Designing a minibinder against a phage head-to-tail adaptor

The surface this binder covers is made mainly of short strands and the loops beside them, with small residues and an aromatic ring flanked by charged side chains. It belongs to the target, a head-to-tail adaptor from an unclassified Caudoviricetes phage, possibly just one domain of that protein. The binder has 80 residues. Every structure and every effect on binding described here is predicted by computation, not measured.

Target sequence: MATVVLDTFAKRRALAVAEVNLSDIRDNITDYLANDGANLTSDDYTDLRYAAHNAQDKVDAAFLALANANRYAATAWQNAQPGDIITTYNGECGTLKARGTIAGWMTVPGKDREVRVELAYVESIARD

Starting binder: MLEIKLEGAKKAILEVFIEKYGEIKRFELPKNIVSLSEIKEIVEKVRKEYGLDDPDDRIIVDVAPEGVNDAPYFIYDSNN

At the start, binder Glu15, Phe17 and Ile24 lie against the target's stretch from Ala98 to Trp105. Binder Glu19 and Asp62 form salt bridges with target Arg113 and Arg116, respectively. Each round makes one or more swaps in the incumbent, the best design so far, and is compared with it.

Round 1. Together, F17L, G22K and D62N are predicted to destabilize the complex greatly. In the incumbent, binder Phe17 rests on target Ala103, Gly104 and Trp105, Gly22 grazes Lys97 and its surroundings, and Asp62 pairs with Arg116. The variant has no reliable docked position, so its contacts are unknown. A lost ring, a new positive charge near target Lys97 and a neutralized acid are all plausible causes.

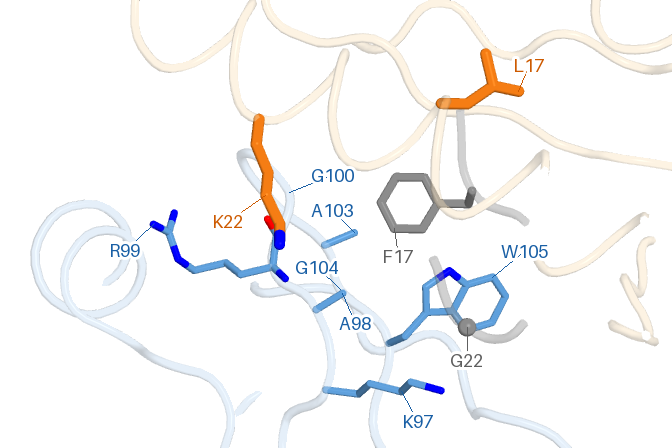
F17L and G22K near target Lys97, Gly104 and Trp105, overlaid on the earlier pose, with old side chains gray, new ones orange and target residues blue. In every panel, a dashed line is a polar contact in that particular model; the text follows the consensus of the predictions, so the two can differ.

Round 2. With E15T, F17N and Y73M, predicted affinity falls sharply. Binder Glu15 normally packs against target Gly100 and Thr101 and hydrogen-bonds to the latter, including its backbone. Threonine may be too short for this, and asparagine replaces the Phe17 ring with a small polar group. Binder Tyr73 has no consistent target contact to lose. The variant cannot be placed with confidence, and the swaps cannot be separated.

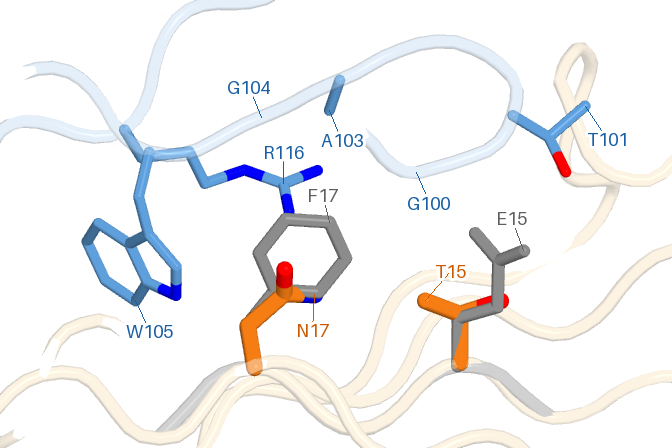
F17N and E15T overlaid on the earlier pose, beside target Thr101, Gly104 and Trp105.

Round 3. The single swap I24T brings a large decrease in predicted affinity. From the binder's third strand, Ile24 packs against target Ala98, Arg99, Gly100 and Trp105, whereas the threonine variant finds no dependable binding mode. Both residues are β-branched and suit a strand, so the likely problem is putting a smaller, polar side chain on a patch that favors hydrocarbon.

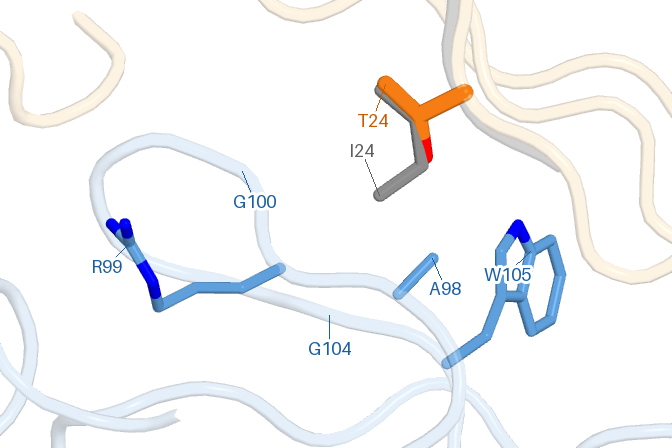
I24T overlaid on the earlier pose, facing target Ala98, Arg99, Gly100 and Trp105.

Round 4. A64F is predicted to destabilize the complex severely. Ala64, on the binder's fifth strand, makes no lasting contact with the target, and the variant's placement is uncertain. The ring may be hard to accommodate in this design, but the contacts offer no explanation.

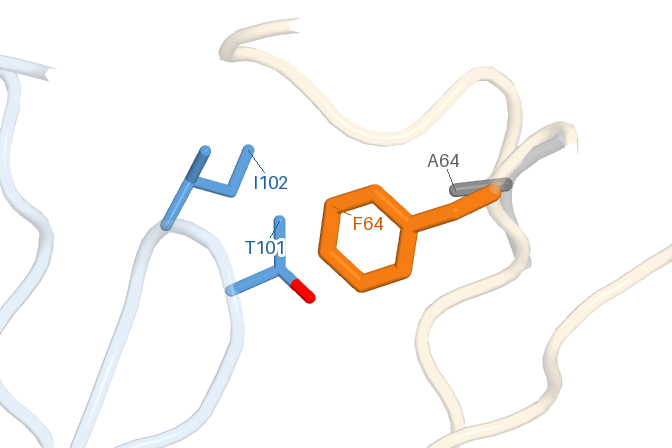
A64F overlaid on the earlier pose, near target Thr101 and Ile102.

Round 5. G22V is predicted to stabilize the complex greatly. Gly22, on the binder's third strand, only brushes target Lys97, Ala98, Trp105 and Glu114. Valine packs properly against Trp105 and Glu114, although the backbone hydrogen bond between binder Tyr21 and target Lys97 disappears. The new side chain probably fills space beside the indole ring, and valine also favors strand geometry far more than glycine does. This variant becomes the incumbent.

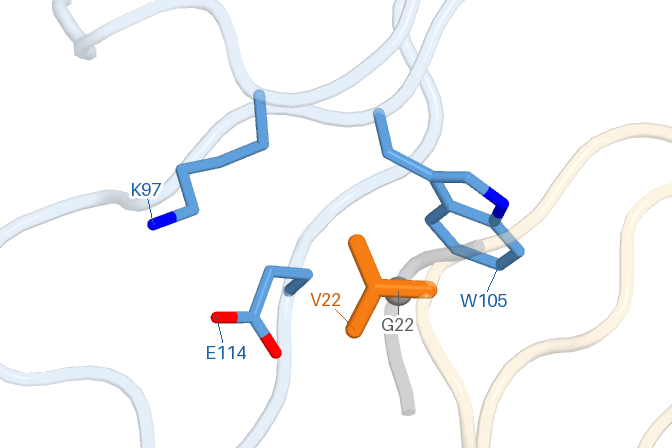
G22V with target Lys97, Trp105 and Glu114.

Round 6. Predicted affinity falls steeply with E19Q, R26K and V68A. In the incumbent, binder Glu19 lies against target Trp105 and Arg113, Arg26 hydrogen-bonds to Thr101, and Val68 skims Thr101 and Ile102. No trustworthy complex emerges for the variant. Though the swaps look conservative, they remove a negative charge beside an arginine, alter a hydrogen-bond donor and trim a nonpolar group, and any of these could matter.

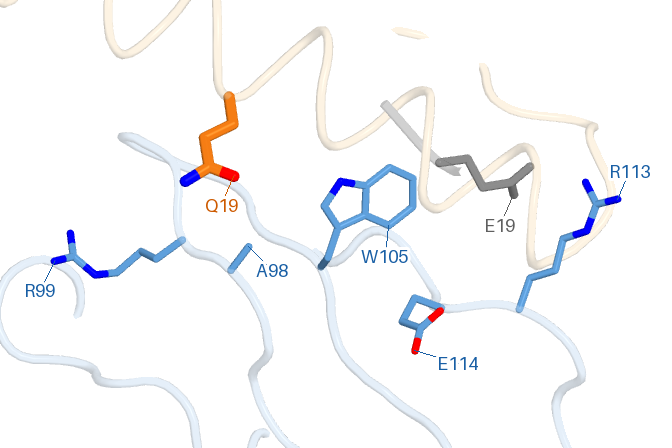
E19Q overlaid on the earlier pose, near target Trp105, Arg113 and Glu114.

Round 7. F17L, now on its own, causes a large fall in predicted affinity. Phe17 reaches from the binder's second strand over target Ala103, Gly104 and Trp105, while the leucine variant has no settled position. Being hydrophobic is evidently not enough here. Alanine and glycine leave a shallow surface that a flat ring probably covers better than a branched chain. This swap may also account for round 1.

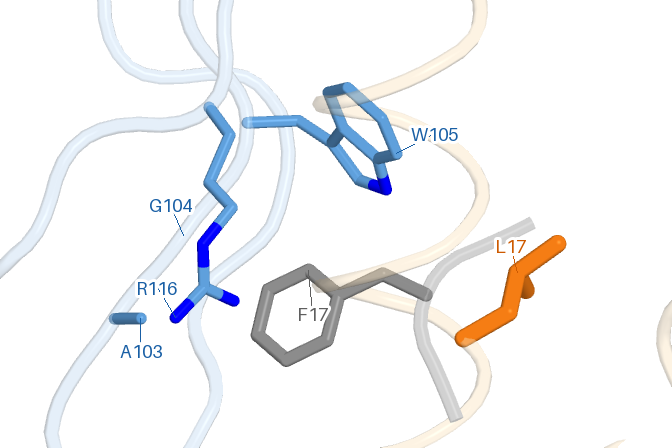
F17L overlaid on the earlier pose, against target Ala103, Gly104 and Trp105.

Round 8. The combination of I24M, R26A and V68S is predicted to destabilize the complex substantially. Binder Met24 keeps the partners of Ile24, namely target Ala98, Arg99, Gly100 and Trp105. Ala26 loses the arginine's hydrogen bond to target Thr101, and Ser68 only grazes Ile102. Binder Asp70 gains a hydrogen bond to target Asn70. The missing Thr101 bond is a candidate cause, but flexible methionine could also fit less well against the same neighbors.

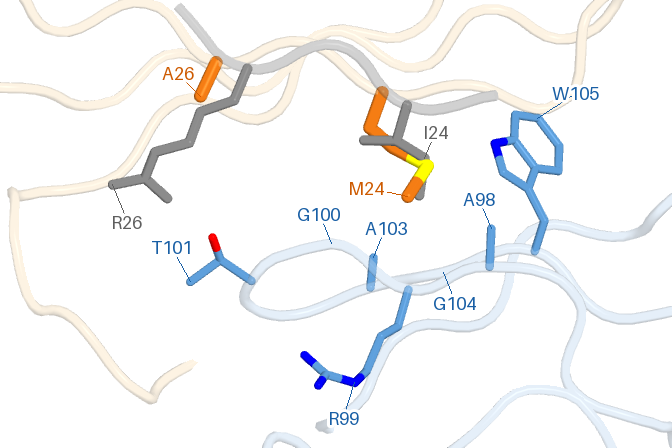
I24M and R26A with target Ala98, Arg99, Thr101 and Trp105.

Round 9. Under I18V, E19L and A71L, predicted affinity decreases sharply. Binder Ile18 and Ala71 have only glancing contact with target Trp105 and Ile102, respectively, while Glu19 packs against Trp105 and Arg113. Leucine offers no charge to complement that arginine, which makes E19L a reasonable suspect. Without a credible docked structure, the other swaps cannot be cleared.

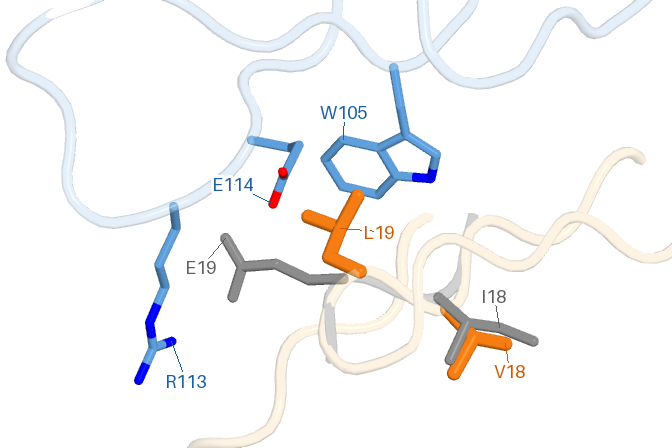
E19L and I18V overlaid on the earlier pose, near target Trp105 and Arg113.

Round 10. With I60V, A64F and I75V, predicted affinity rises clearly. Binder Val60 packs on target Arg116 as isoleucine did, Val75 keeps a light touch on Arg116 but none on Glu118, and Phe64 now packs against Thr101. Elsewhere, binder Val22 adds packing on target Lys97, and Asp56 gains a backbone hydrogen bond to Arg113. A64F fared badly in round 4, so its effect appears to depend on context. Val22 or the two smaller side chains may help the ring settle, but no one swap can take the credit. All three pass into the new incumbent.

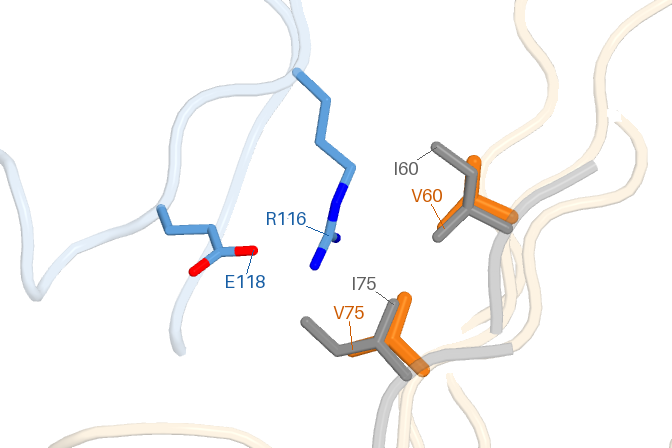
I60V and I75V near target Arg116 and Glu118.

Round 11. E19N decreases predicted affinity. In the incumbent, Glu19 sits in a binder loop, packing against target Trp105 and Arg113 and forming a salt bridge with the arginine. Asparagine keeps the Trp105 contact but trades the bridge for hydrogen bonds involving backbone, to target Arg113 and Glu114. Binder Lys20 also gains a backbone bond to Arg113, while Asp56 loses its own, and binder Val22 and Val68 stop packing on target Lys97 and Ile102. The new bonds apparently do not replace the reach and charge of glutamate.

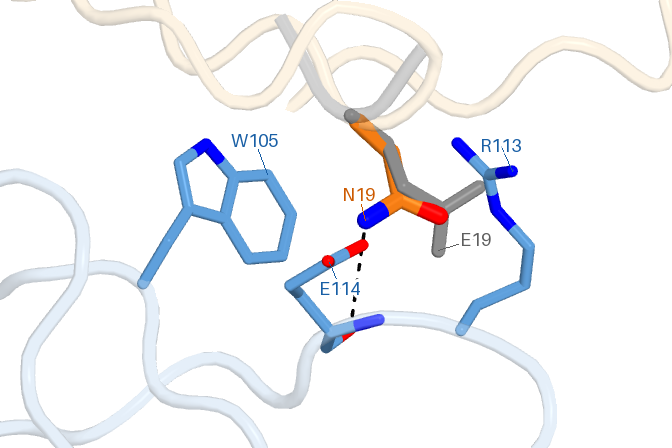
E19N with target Trp105, Arg113 and Glu114.

Round 12. E15S, F17W and N69T are together predicted to destabilize the complex heavily. Serine is much shorter than the binder's Glu15, which bonds to target Thr101, and tryptophan may be too large for Phe17's place over Gly104. Asn69, in a binder loop, packs on target Asn70 in the incumbent. The variant's docking is too uncertain to read, so this round only hints that a bigger ring is unwelcome.

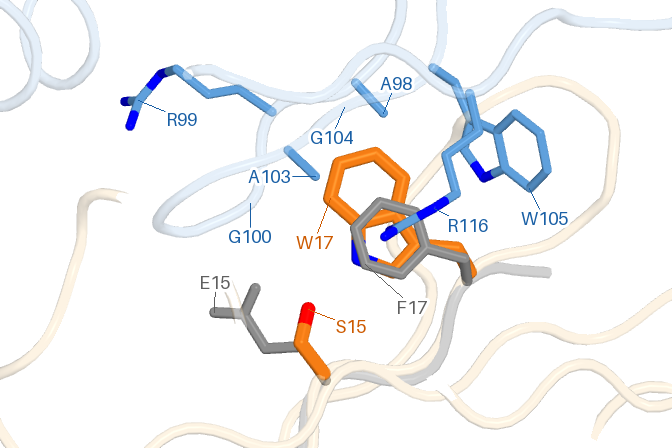
F17W and E15S overlaid on the earlier pose, beside target Gly100, Gly104 and Trp105.

Round 13. Predicted affinity falls with P72V. Both proline and valine pack from this binder loop onto target Ile102, so the direct contact does not explain the result. Binder Asn69 gains packing on target Ala74, but Val22 loses it on Lys97, Val68 loses it on Ile102, and the backbone bond between binder Asp56 and target Arg113 goes. Proline's rigidity may help hold the loop in place.

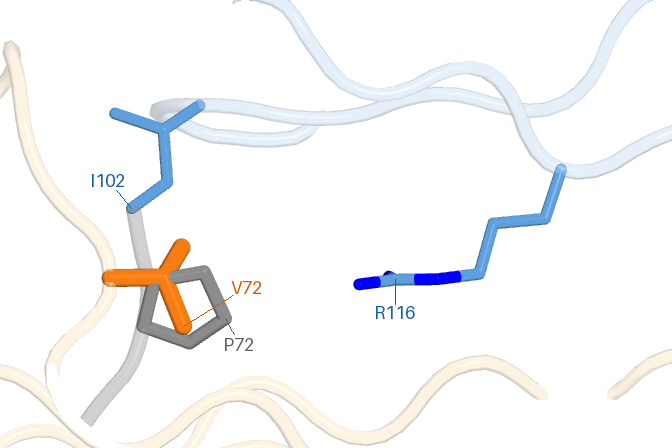
P72V near target Ile102 and Arg116.

Round 14. V68I, N69P and V75T are predicted to destabilize the complex. Binder positions 68 and 69 lose their packing on target Ile102 and Asn70, while Thr75 still just brushes Arg116. Binder Asp62 and Tyr73 take over from Pro72 against Ile102, and binder Asp70 forms a salt bridge with target Arg71. The Val22 contact with target Lys97 and the Asp56 backbone bond to Arg113 vanish again. The loop seems to rearrange, and its new contacts do not make up for the old.

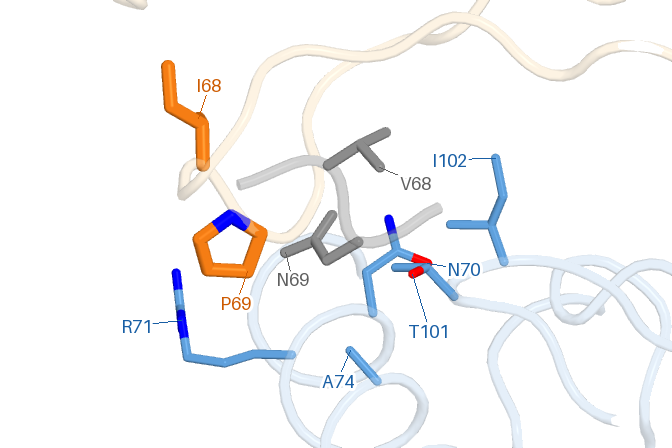
N69P and V68I near target Asn70, Arg71 and Ile102.

Round 15. V22T produces a large decrease in predicted affinity. Threonine still packs against target Trp105 and Glu114, but no longer against Lys97. Farther off, binder Val68 and Asn69 lose their packing on target Ile102 and Asn70, and binder Asp70 hydrogen-bonds to that asparagine. Threonine is nearly the shape of valine, with a hydroxyl replacing a methyl, so nonpolar character seems to matter here as well as shape.

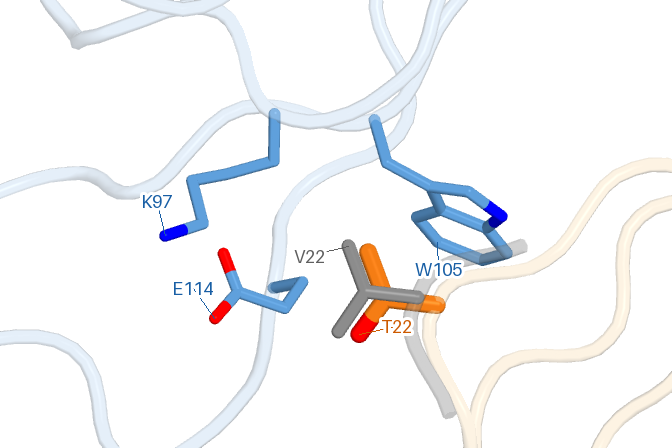
V22T with target Lys97, Trp105 and Glu114.

Round 16. With E19P, V22G and A71I, predicted affinity falls a long way. Binder Pro19 keeps contact with target Trp105 but loses both packing and salt bridge with Arg113. Gly22 merely grazes Lys97 and Ala98, and Ile71 only skims Ile102 and Ala120. Although binder Val60 gains packing on Trp105, Glu23 loses its backbone hydrogen bond to that residue, and Ile24 comes away from Gly100 and Trp105. The central contacts seem to loosen together, consistent with rounds 5 and 11.

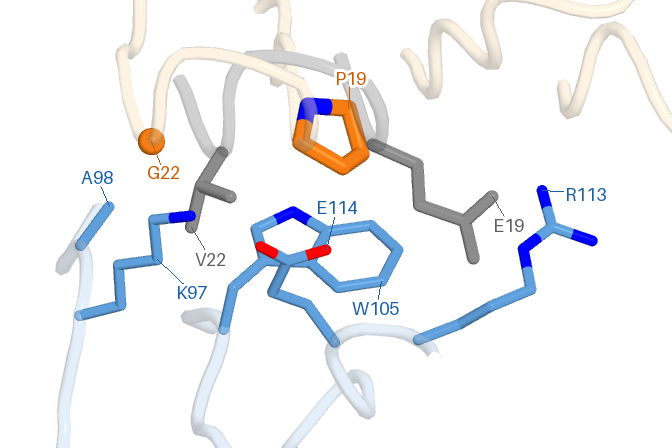
E19P and V22G with target Lys97, Trp105 and Arg113.

Round 17. E15Q, F17V and R58Q are predicted to destabilize the complex greatly, and no dependable bound structure results. Glutamine keeps the length of binder Glu15 but changes what it can offer target Thr101. Valine probably covers much less of target Ala103, Gly104 and Trp105 than Phe17 does. Binder Arg58 has only slight contact with Trp105 and Arg113. Given round 7, losing the ring may be sufficient explanation.

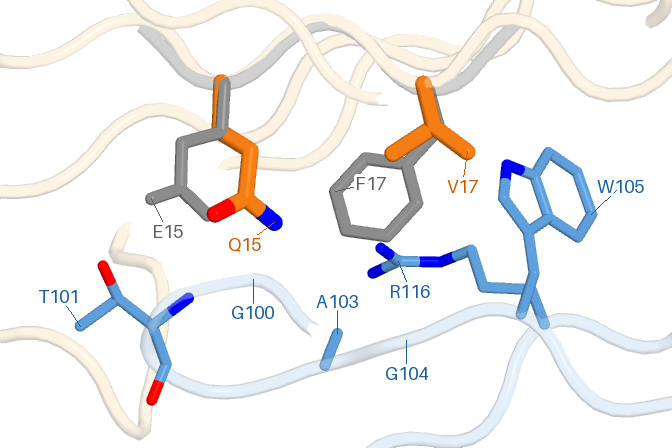
F17V and E15Q overlaid on the earlier pose, beside target Thr101, Gly104 and Trp105.

The best design is the incumbent from round 10, carrying G22V, I60V, A64F and I75V. Its predicted affinity is far higher than that of the start, and its interface is modelled with confidence.

Final binder: MLEIKLEGAKKAILEVFIEKYVEIKRFELPKNIVSLSEIKEIVEKVRKEYGLDDPDDRIVVDVFPEGVNDAPYFVYDSNN

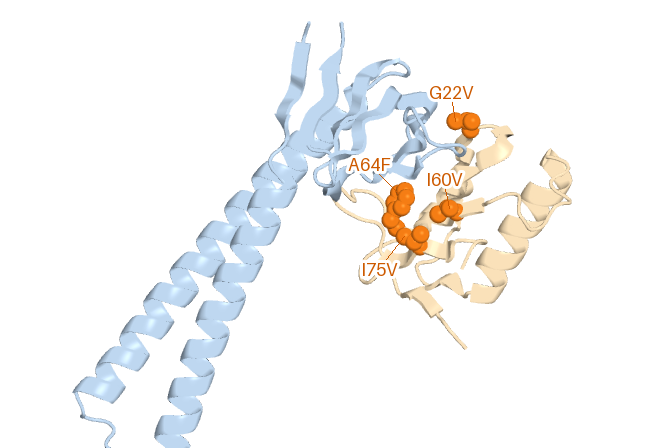
The whole final complex, with the target pale blue, the binder pale orange and side chains that differ from the start as orange spheres.

For this target, the predictions favor close nonpolar packing around its Trp105. That means a binder with phenylalanine at 17 over target Ala103 and Gly104, valine at 22 against Lys97, Trp105 and Glu114, and isoleucine at 24 along Ala98 to Gly100. Beside this core, they favor glutamate at binder position 19, paired with target Arg113. Binder Glu15 at target Thr101, and Asp56 and Asp62 at the target's Arg113 and Arg116, are worth keeping, though none is tested alone.

At the edge, the predictions favor binder Pro72 against target Ile102, with Val68 and Asn69 left in place. They support Phe64 on target Thr101 only in company with binder Val22, Val60 and Val75. They argue against replacing the ring at 17, putting polar threonine at 22 or 24, returning 22 to glycine, or removing the charge at 19.